Client: The target is the high-potential iron-sulfur protein from Thiohalocapsa, and the binder is a nanobody that sits on a helix and neighboring loops and strands.

Target: MNPIDRRKFLFQVAAGASALAMARFVGAEEAKPDLDPNDAYAKAMGFVTDTANADAEKFPKHSMDQSCAKCQLFQAPEGAEKGPCSFFGGRQVPATGWCRNFKPKNAA

Starting nanobody: EVQLVESGGGLVQAGGSLRLSCAASGSISNALNVGWYRQAPGKQRVVVASILDDGEIFYSNSVKGRFTISRDNAKNTVYLQMNSLKPEDTAVYYCWLVTRSGNEYWGQGTQVTVSS

Here is the predicted structure of the unmutated complex.
Amino acid sequence: MNPIDRRKFLFQVAAGASALAMARFVGAEEAKPDLDPNDAYAKAMGFVTDTANADAEKFPKHSMDQSCAKCQLFQAPEGAEKGPCSFFGGRQVPATGWCRNFKPKNAA
Amino acid sequence: EVQLVESGGGLVQAGGSLRLSCAASGSISNALNVGWYRQAPGKQRVVVASILDDGEIFYSNSVKGRFTISRDNAKNTVYLQMNSLKPEDTAVYYCWLVTRSGNEYWGQGTQVTVSS
């Protein structure tokens, strides 16, 4: 065994218990990637990163006061700039975004 | 709280068919979205088909014309009829549901393997 590996092992066990436990992560790596606006499903749902860019001709229920930040499906704390969207399988959407599945919070 | 249990996966030859079922532990009649994702080894989980709350159906281009999604609200079950299967359809298939309150539920997945 290389002695350098033993010294790295000790150092990595302390930092690696944090970093390598996170590298073997189940929970900490459950964050999904950002939703790609060019994703075929996202495009079919009219997803835009800024609600001002929504295609109101194609999606006439759109209005400027709708955005991911105000959507029931946006699973992020108040004030977050982006967060997971339940409709896109937890992929991250910007708070300023919009899609045709907008549901106002407390709409029930 | 909704639990989703998939069934119907397995090994099938190319050109064959499978029907996946997803039994929900609660009512699906008020779901905003029900559908199926799949994840091939080393790839991201991607949508295959979904039914929206207004009845509109999405299919990915890779399955359009070959797969049919449906649901039976009385049985709280979502189906995926998979015809003309190809080796590239090999993946773990996940049932997926979003409630009106924004809660997201996933099944544990069922393996579909299509041999040439």

How should I read the results?

Consultant: The structures and outcomes all come from modelling, and none has been checked by experiment. Numbering runs sequentially along each chain, without an antibody scheme. Mutations are always in the binder, and each variant is compared with the working design, the best so far.

Client: What about E56W+V98Q? Glu56 in CDR2 forms a salt bridge with target Arg100, and Val98 in CDR3 rests on target Ser86.

Consultant: Predicted binding is essentially unchanged, so neither is kept. The pose shifts: Trp56 covers target Ala44, Met45 and Arg100, while Gln98 touches Phe87 and hydrogen-bonds to the Ser86 backbone. These gains may offset losing the salt bridge and binder Trp96's contact with Phe87.

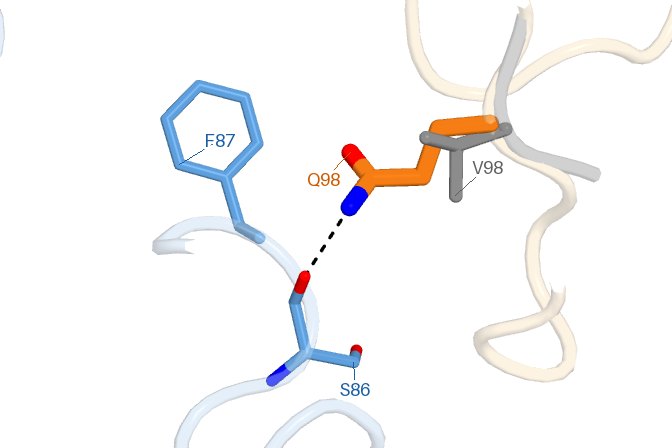
V98Q near target Ser86 and Phe87, with the old binder laid onto the new pose (old side chain gray, new orange, target blue). Here and below, any dashes link polar atoms that lie close in one sampled model; the discussion ignores those that don't recur across predictions.

Client: And D54N+F58H, in CDR2? Asp54 pairs with target Arg100, and Phe58 lies against target Tyr41 and Ala44.

Consultant: Predicted binding is much weaker, with no reliable pose. Removing a charge or making a hydrophobic ring polar could each be responsible.

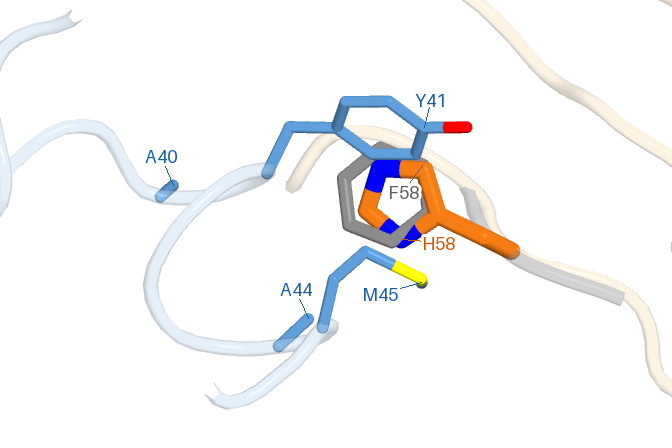
F58H overlaid on the earlier pose, near target Tyr41 and Ala44.

Client: V98Q+S101M? Val98 touches target Ser86, and the backbone of Ser101 in CDR3 hydrogen-bonds to target Gln72.

Consultant: The pair is expected to reduce affinity, and the binder's placement becomes uncertain. Gln98 was tolerated earlier, which casts suspicion on Met101 without isolating it.

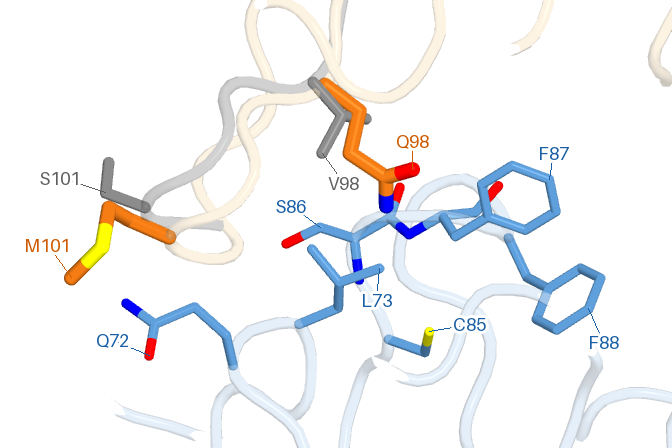
V98Q+S101M overlaid on the earlier pose, near target Gln72 and Ser86.

Client: L32V? Leu32 in CDR1 sits against target Leu73 and Lys103.

Consultant: Predicted binding is much stronger, and this becomes the working design. Val32 keeps both contacts. Binder Arg100 now meets target Lys103 and hydrogen-bonds to the Pro104 backbone, while binder Ser50 settles against target Tyr41. The shorter side chain probably lets neighboring loops approach more closely.

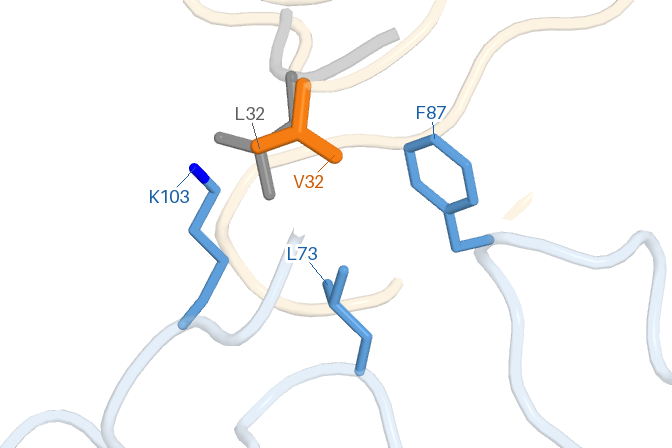
L32V beside target Leu73 and Lys103.

Client: D54Y+W96N? Asp54 pairs with target Arg100, and Trp96 in CDR3 contacts target Phe87.

Consultant: The modelled interface deteriorates sharply, leaving no convincing pose. A salt bridge and an aromatic contact are removed together, so I cannot apportion the loss.

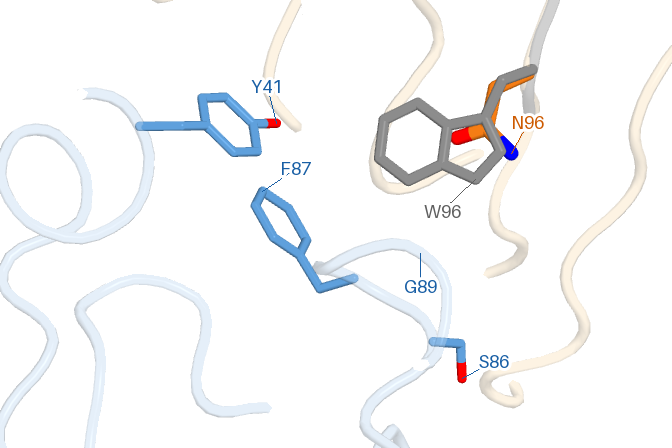
W96N overlaid on the earlier pose, near target Phe87 and Gly89.

Client: E56D+R100K conserves both charges. Glu56 pairs with target Arg100, while the binder's own Arg100, in CDR3, contacts target Lys103 and Pro104.

Consultant: Predicted binding is reduced. Asp56 keeps the salt bridge, but Lys100 only grazes target Gln72 and Leu73. Arginine's broad, hydrogen-bonding tip may matter more than its charge.

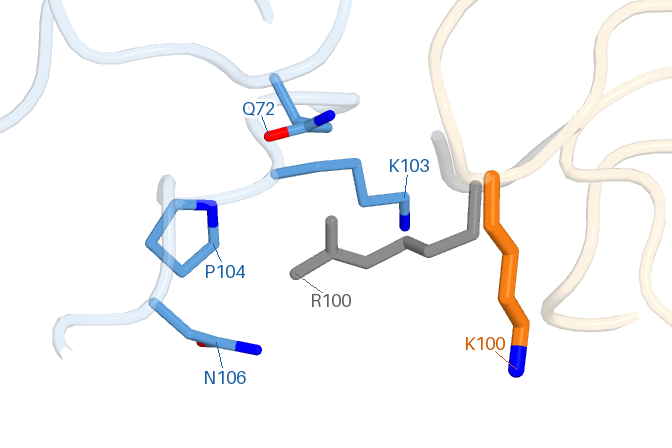
R100K near target Lys103 and Pro104.

Client: N33S+G102A? Asn33 in CDR1 hydrogen-bonds to target Tyr41 and touches Phe87. The backbone of Gly102 in CDR3 bonds to target Ser86.

Consultant: This is expected to reduce affinity substantially. Ser33 loses the Tyr41 bond, perhaps being too short. Ala102 keeps its backbone bond and adds target Leu73 and Gln75, but binder Arg100 loses its contacts, suggesting a displaced loop.

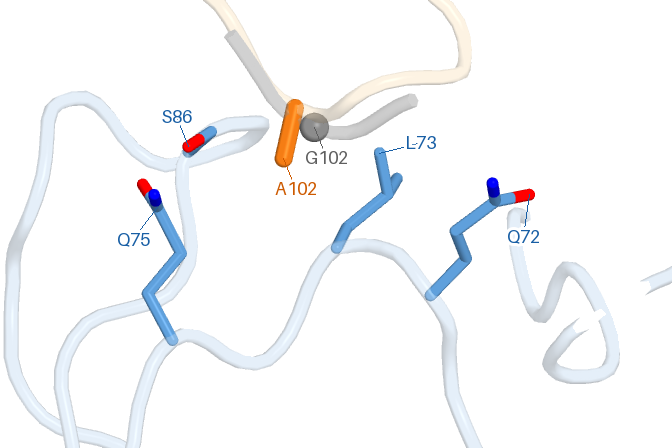
G102A near target Leu73, Gln75 and Ser86.

Client: E56Y+E104Q? Glu56 pairs with target Arg100, and Glu104 in CDR3 lies on target Gly89.

Consultant: The modelled interface improves, and both mutations join the working design. Tyr56 lies against target Met45 and Arg100, and Gln104 stays on Gly89. Aromatic packing may be worth more than that salt bridge, or shedding an unpaired charge at 104 may help.

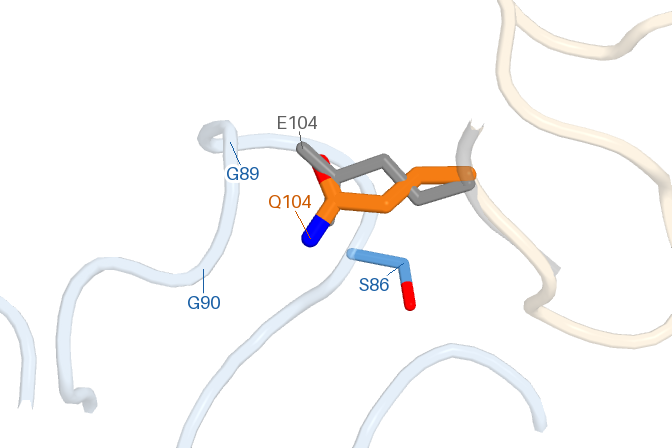
E104Q near target Ser86 and Gly89.

Client: R100L alone? Binder Arg100 touches target Lys103 and bonds to the Pro104 backbone.

Consultant: Predicted binding is weaker. Leu100 still touches Lys103, but its side chain cannot donate a hydrogen bond, which likely explains the loss.

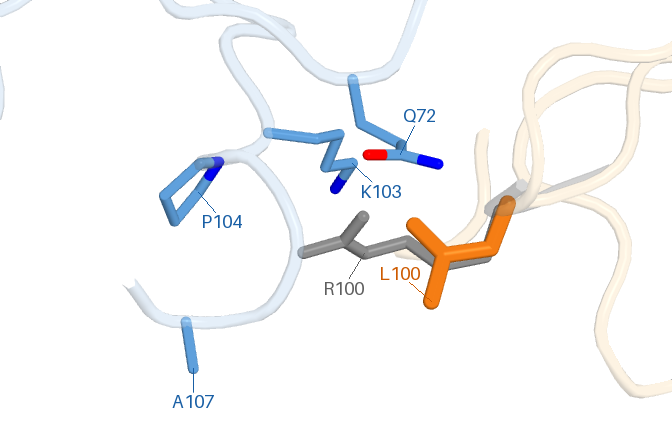
R100L near target Lys103 and Pro104.

Client: S101T+G102S? The backbones of these two bond to target Gln72 and Ser86, respectively.

Consultant: The modelled interface deteriorates. Thr101 hardly reaches Gln72, although Ser102 hydrogen-bonds to target Leu73, Gln75 and Ser86. Extra bonds are evidently not enough; the turn may prefer glycine's flexibility or an unbranched residue at 101.

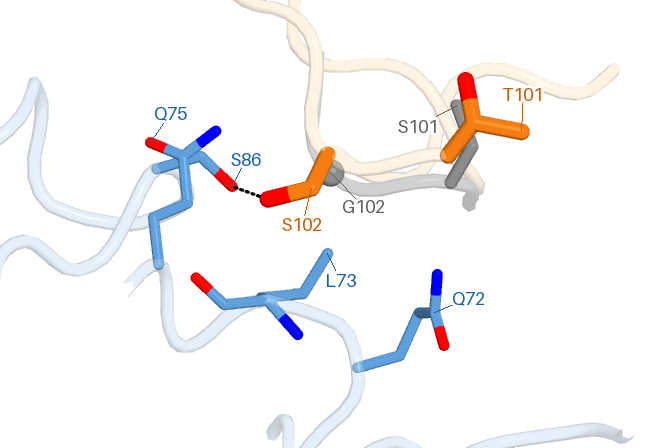
S101T+G102S near target Gln72, Leu73, Gln75 and Ser86.

Client: V98I+R100L? Val98 rests on target Ser86, and binder Arg100 engages target Lys103 and Pro104.

Consultant: Predicted binding is greatly reduced, more than with R100L alone. Ile98 adds target Phe87 and Leu100 retains only Lys103, while binder Val32 loses target Leu73 and Ser101 loses its Gln72 bond. The added bulk at 98 may push the loops out of place.

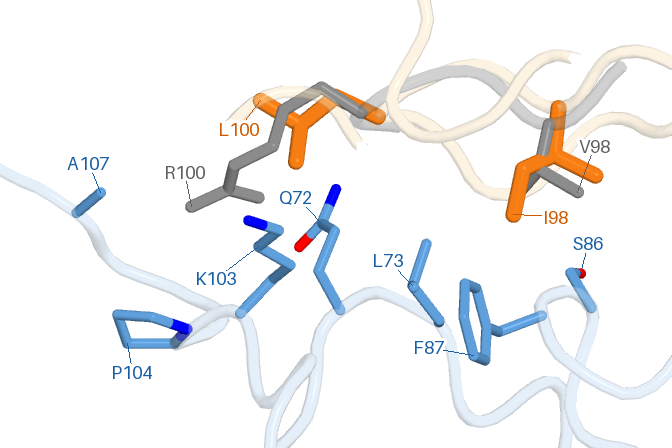
V98I+R100L near target Ser86, Phe87 and Lys103.

Client: L52W+D54N? Leu52 in CDR2 nestles against target Met45, Phe87 and Asn101, and Asp54 pairs with target Arg100.

Consultant: Predicted binding is far weaker, and no dependable pose emerges. Tryptophan may be too large for that space, and the charge at 54 is gone again.

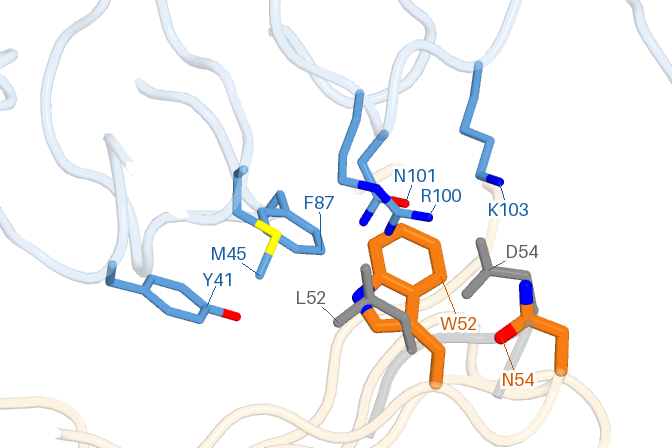
L52W+D54N overlaid on the earlier pose, near target Met45, Phe87 and Arg100.

Client: S50T+L52M? Ser50 in CDR2 hydrogen-bonds to target Tyr41, and Leu52 contacts target Met45, Phe87 and Asn101.

Consultant: The modelled interface deteriorates markedly. Met52 keeps those contacts and adds target Arg100, but Thr50 touches Tyr41 without bonding to it. That missing bond is a plausible cause, though methionine's flexibility could contribute.

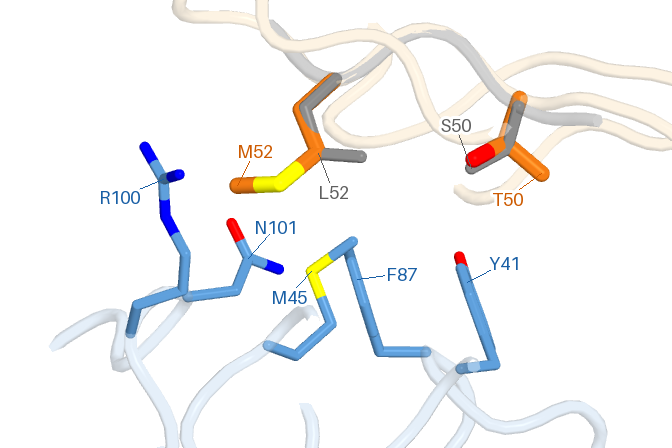
S50T+L52M near target Tyr41, Met45 and Phe87.

Client: V32P+F58L? Val32 touches target Leu73 and Lys103, and Phe58 covers target Ala40, Tyr41 and Ala44.

Consultant: These are expected to reduce affinity greatly, and the pose is unreliable. Proline may distort CDR1, and leucine lacks a flat ring to lay on the helix.

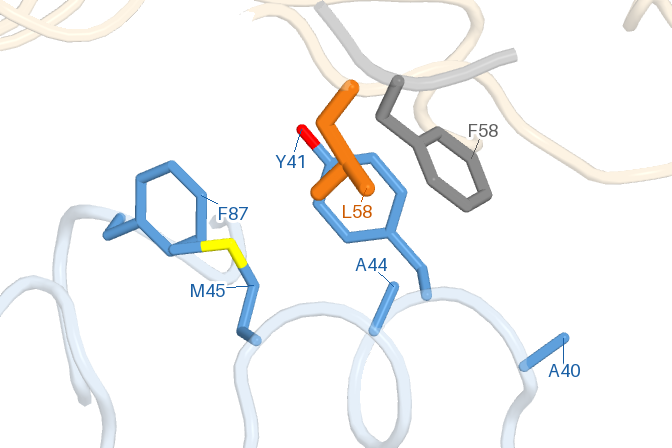
F58L near target Ala40, Tyr41 and Ala44.

Client: Q104V? Gln104 lies on target Gly89.

Consultant: Predicted binding is reduced. Val104 touches target Ser86 instead, binder Trp96 leaves Gly89, and Asn33 loses its bond to target Tyr41. A short, branched side chain may subtly change how the binder sits.

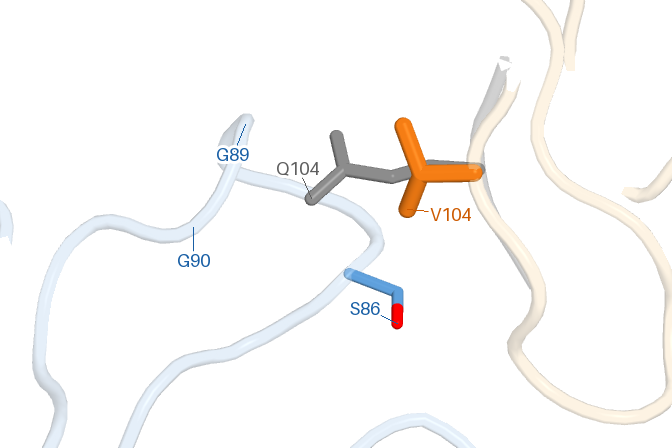
Q104V near target Ser86 and Gly89.

Client: V32L+D53S? Val32 contacts target Leu73 and Lys103, and Asp53 in CDR2 forms a salt bridge with that lysine.

Consultant: Predicted binding is much weaker. Leu32 touches only Lys103, Ser53 makes no lasting contact, and binder Ser101 loses its bond to target Gln72. Undoing the favorable valine and removing the salt bridge probably both hurt.

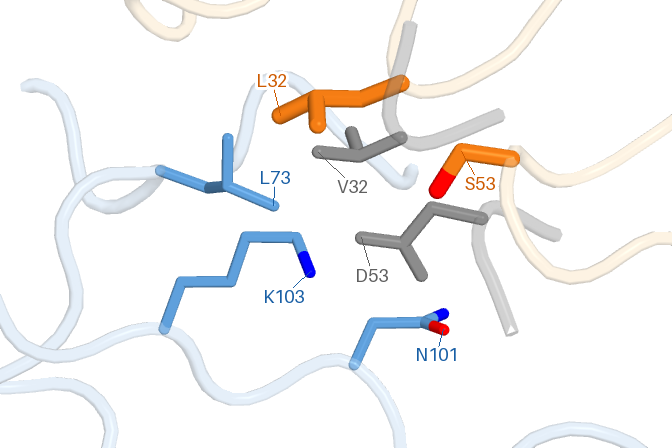
V32L+D53S near target Leu73 and Lys103.

Client: L52I+W96F? Leu52 meets target Met45, Phe87 and Asn101, and Trp96 meets target Phe87 and Gly89.

Consultant: This is expected to enhance affinity, and both enter the working design. Ile52 keeps Met45 and Phe87 and trades Asn101 for target Arg100. Phe96 only brushes Phe87, which binder Val98 now contacts. Packing around that ring may be better, but the contacts don't settle why.

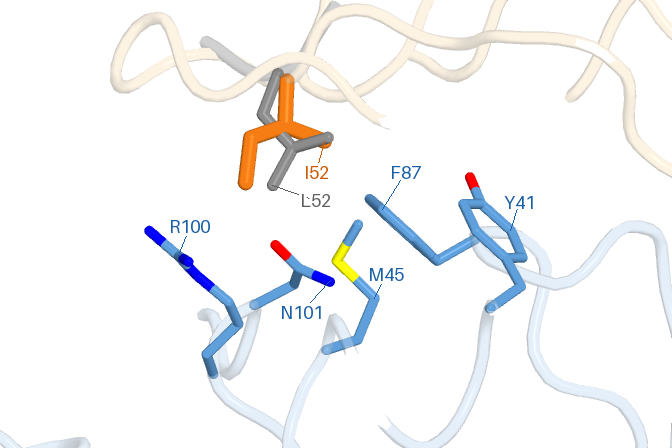
L52I near target Met45, Phe87 and Arg100.

Client: D54Y+Q104D? Asp54 pairs with target Arg100, and Gln104 touches target Ser86 and Gly89.

Consultant: Predicted binding is sharply reduced, with no trustworthy pose. Every Asp54 replacement has ended this way, suggesting its salt bridge matters, although each came with another mutation.

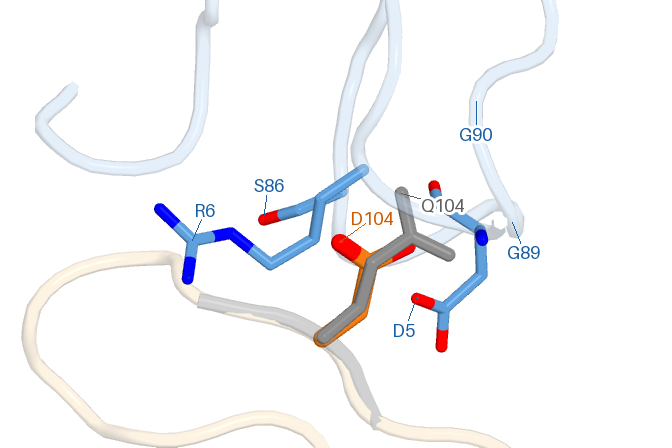
Q104D overlaid on the earlier pose, near target Ser86 and Gly89.

Client: Which design is best overall?

Consultant: The one carrying L32V+L52I+E56Y+W96F+E104Q. Its modelled interface is confident, and predicted binding is much stronger than at the start.

Final nanobody: EVQLVESGGGLVQAGGSLRLSCAASGSISNAVNVGWYRQAPGKQRVVVASIIDDGYIFYSNSVKGRFTISRDNAKNTVYLQMNSLKPEDTAVYYCFLVTRSGNQYWGQGTQVTVSS

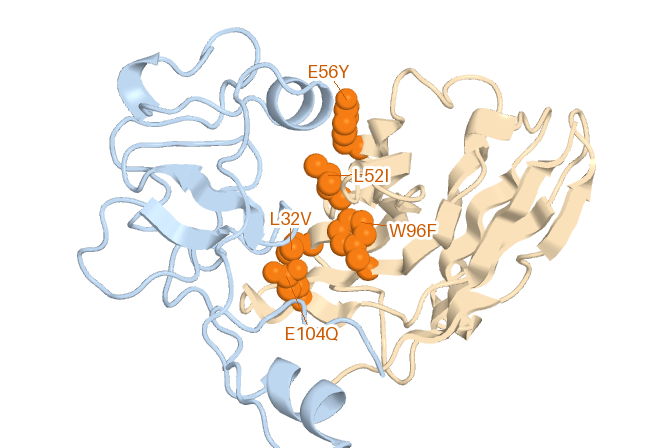
The final complex, with the target pale blue, the binder pale orange and side chains that differ from the start as orange spheres.

Client: So what does this target want from a binder?

Consultant: The predictions favor aromatic rings at binder positions 56 and 58 over the target helix, with Asn33 and Ser50 hydrogen-bonding to target Tyr41. They favor compact hydrophobic residues: Val32 against target Leu73, and Ile52 and Val98 around target Phe87, with Phe96 nearby. Binder Asp53 and Asp54 pair with target Lys103 and Arg100. In CDR3, Arg100 bonds to the target backbone, Ser101 and Gly102 supply backbone bonds, and neutral Gln104 rests on target Ser86 and Gly89.

The predictions argue against replacing binder Arg100, removing either aspartate, losing the Tyr41 bonds, or adding bulk at 32, 101 or 102. Much of that evidence comes from paired mutations, so the individual preferences remain inferences.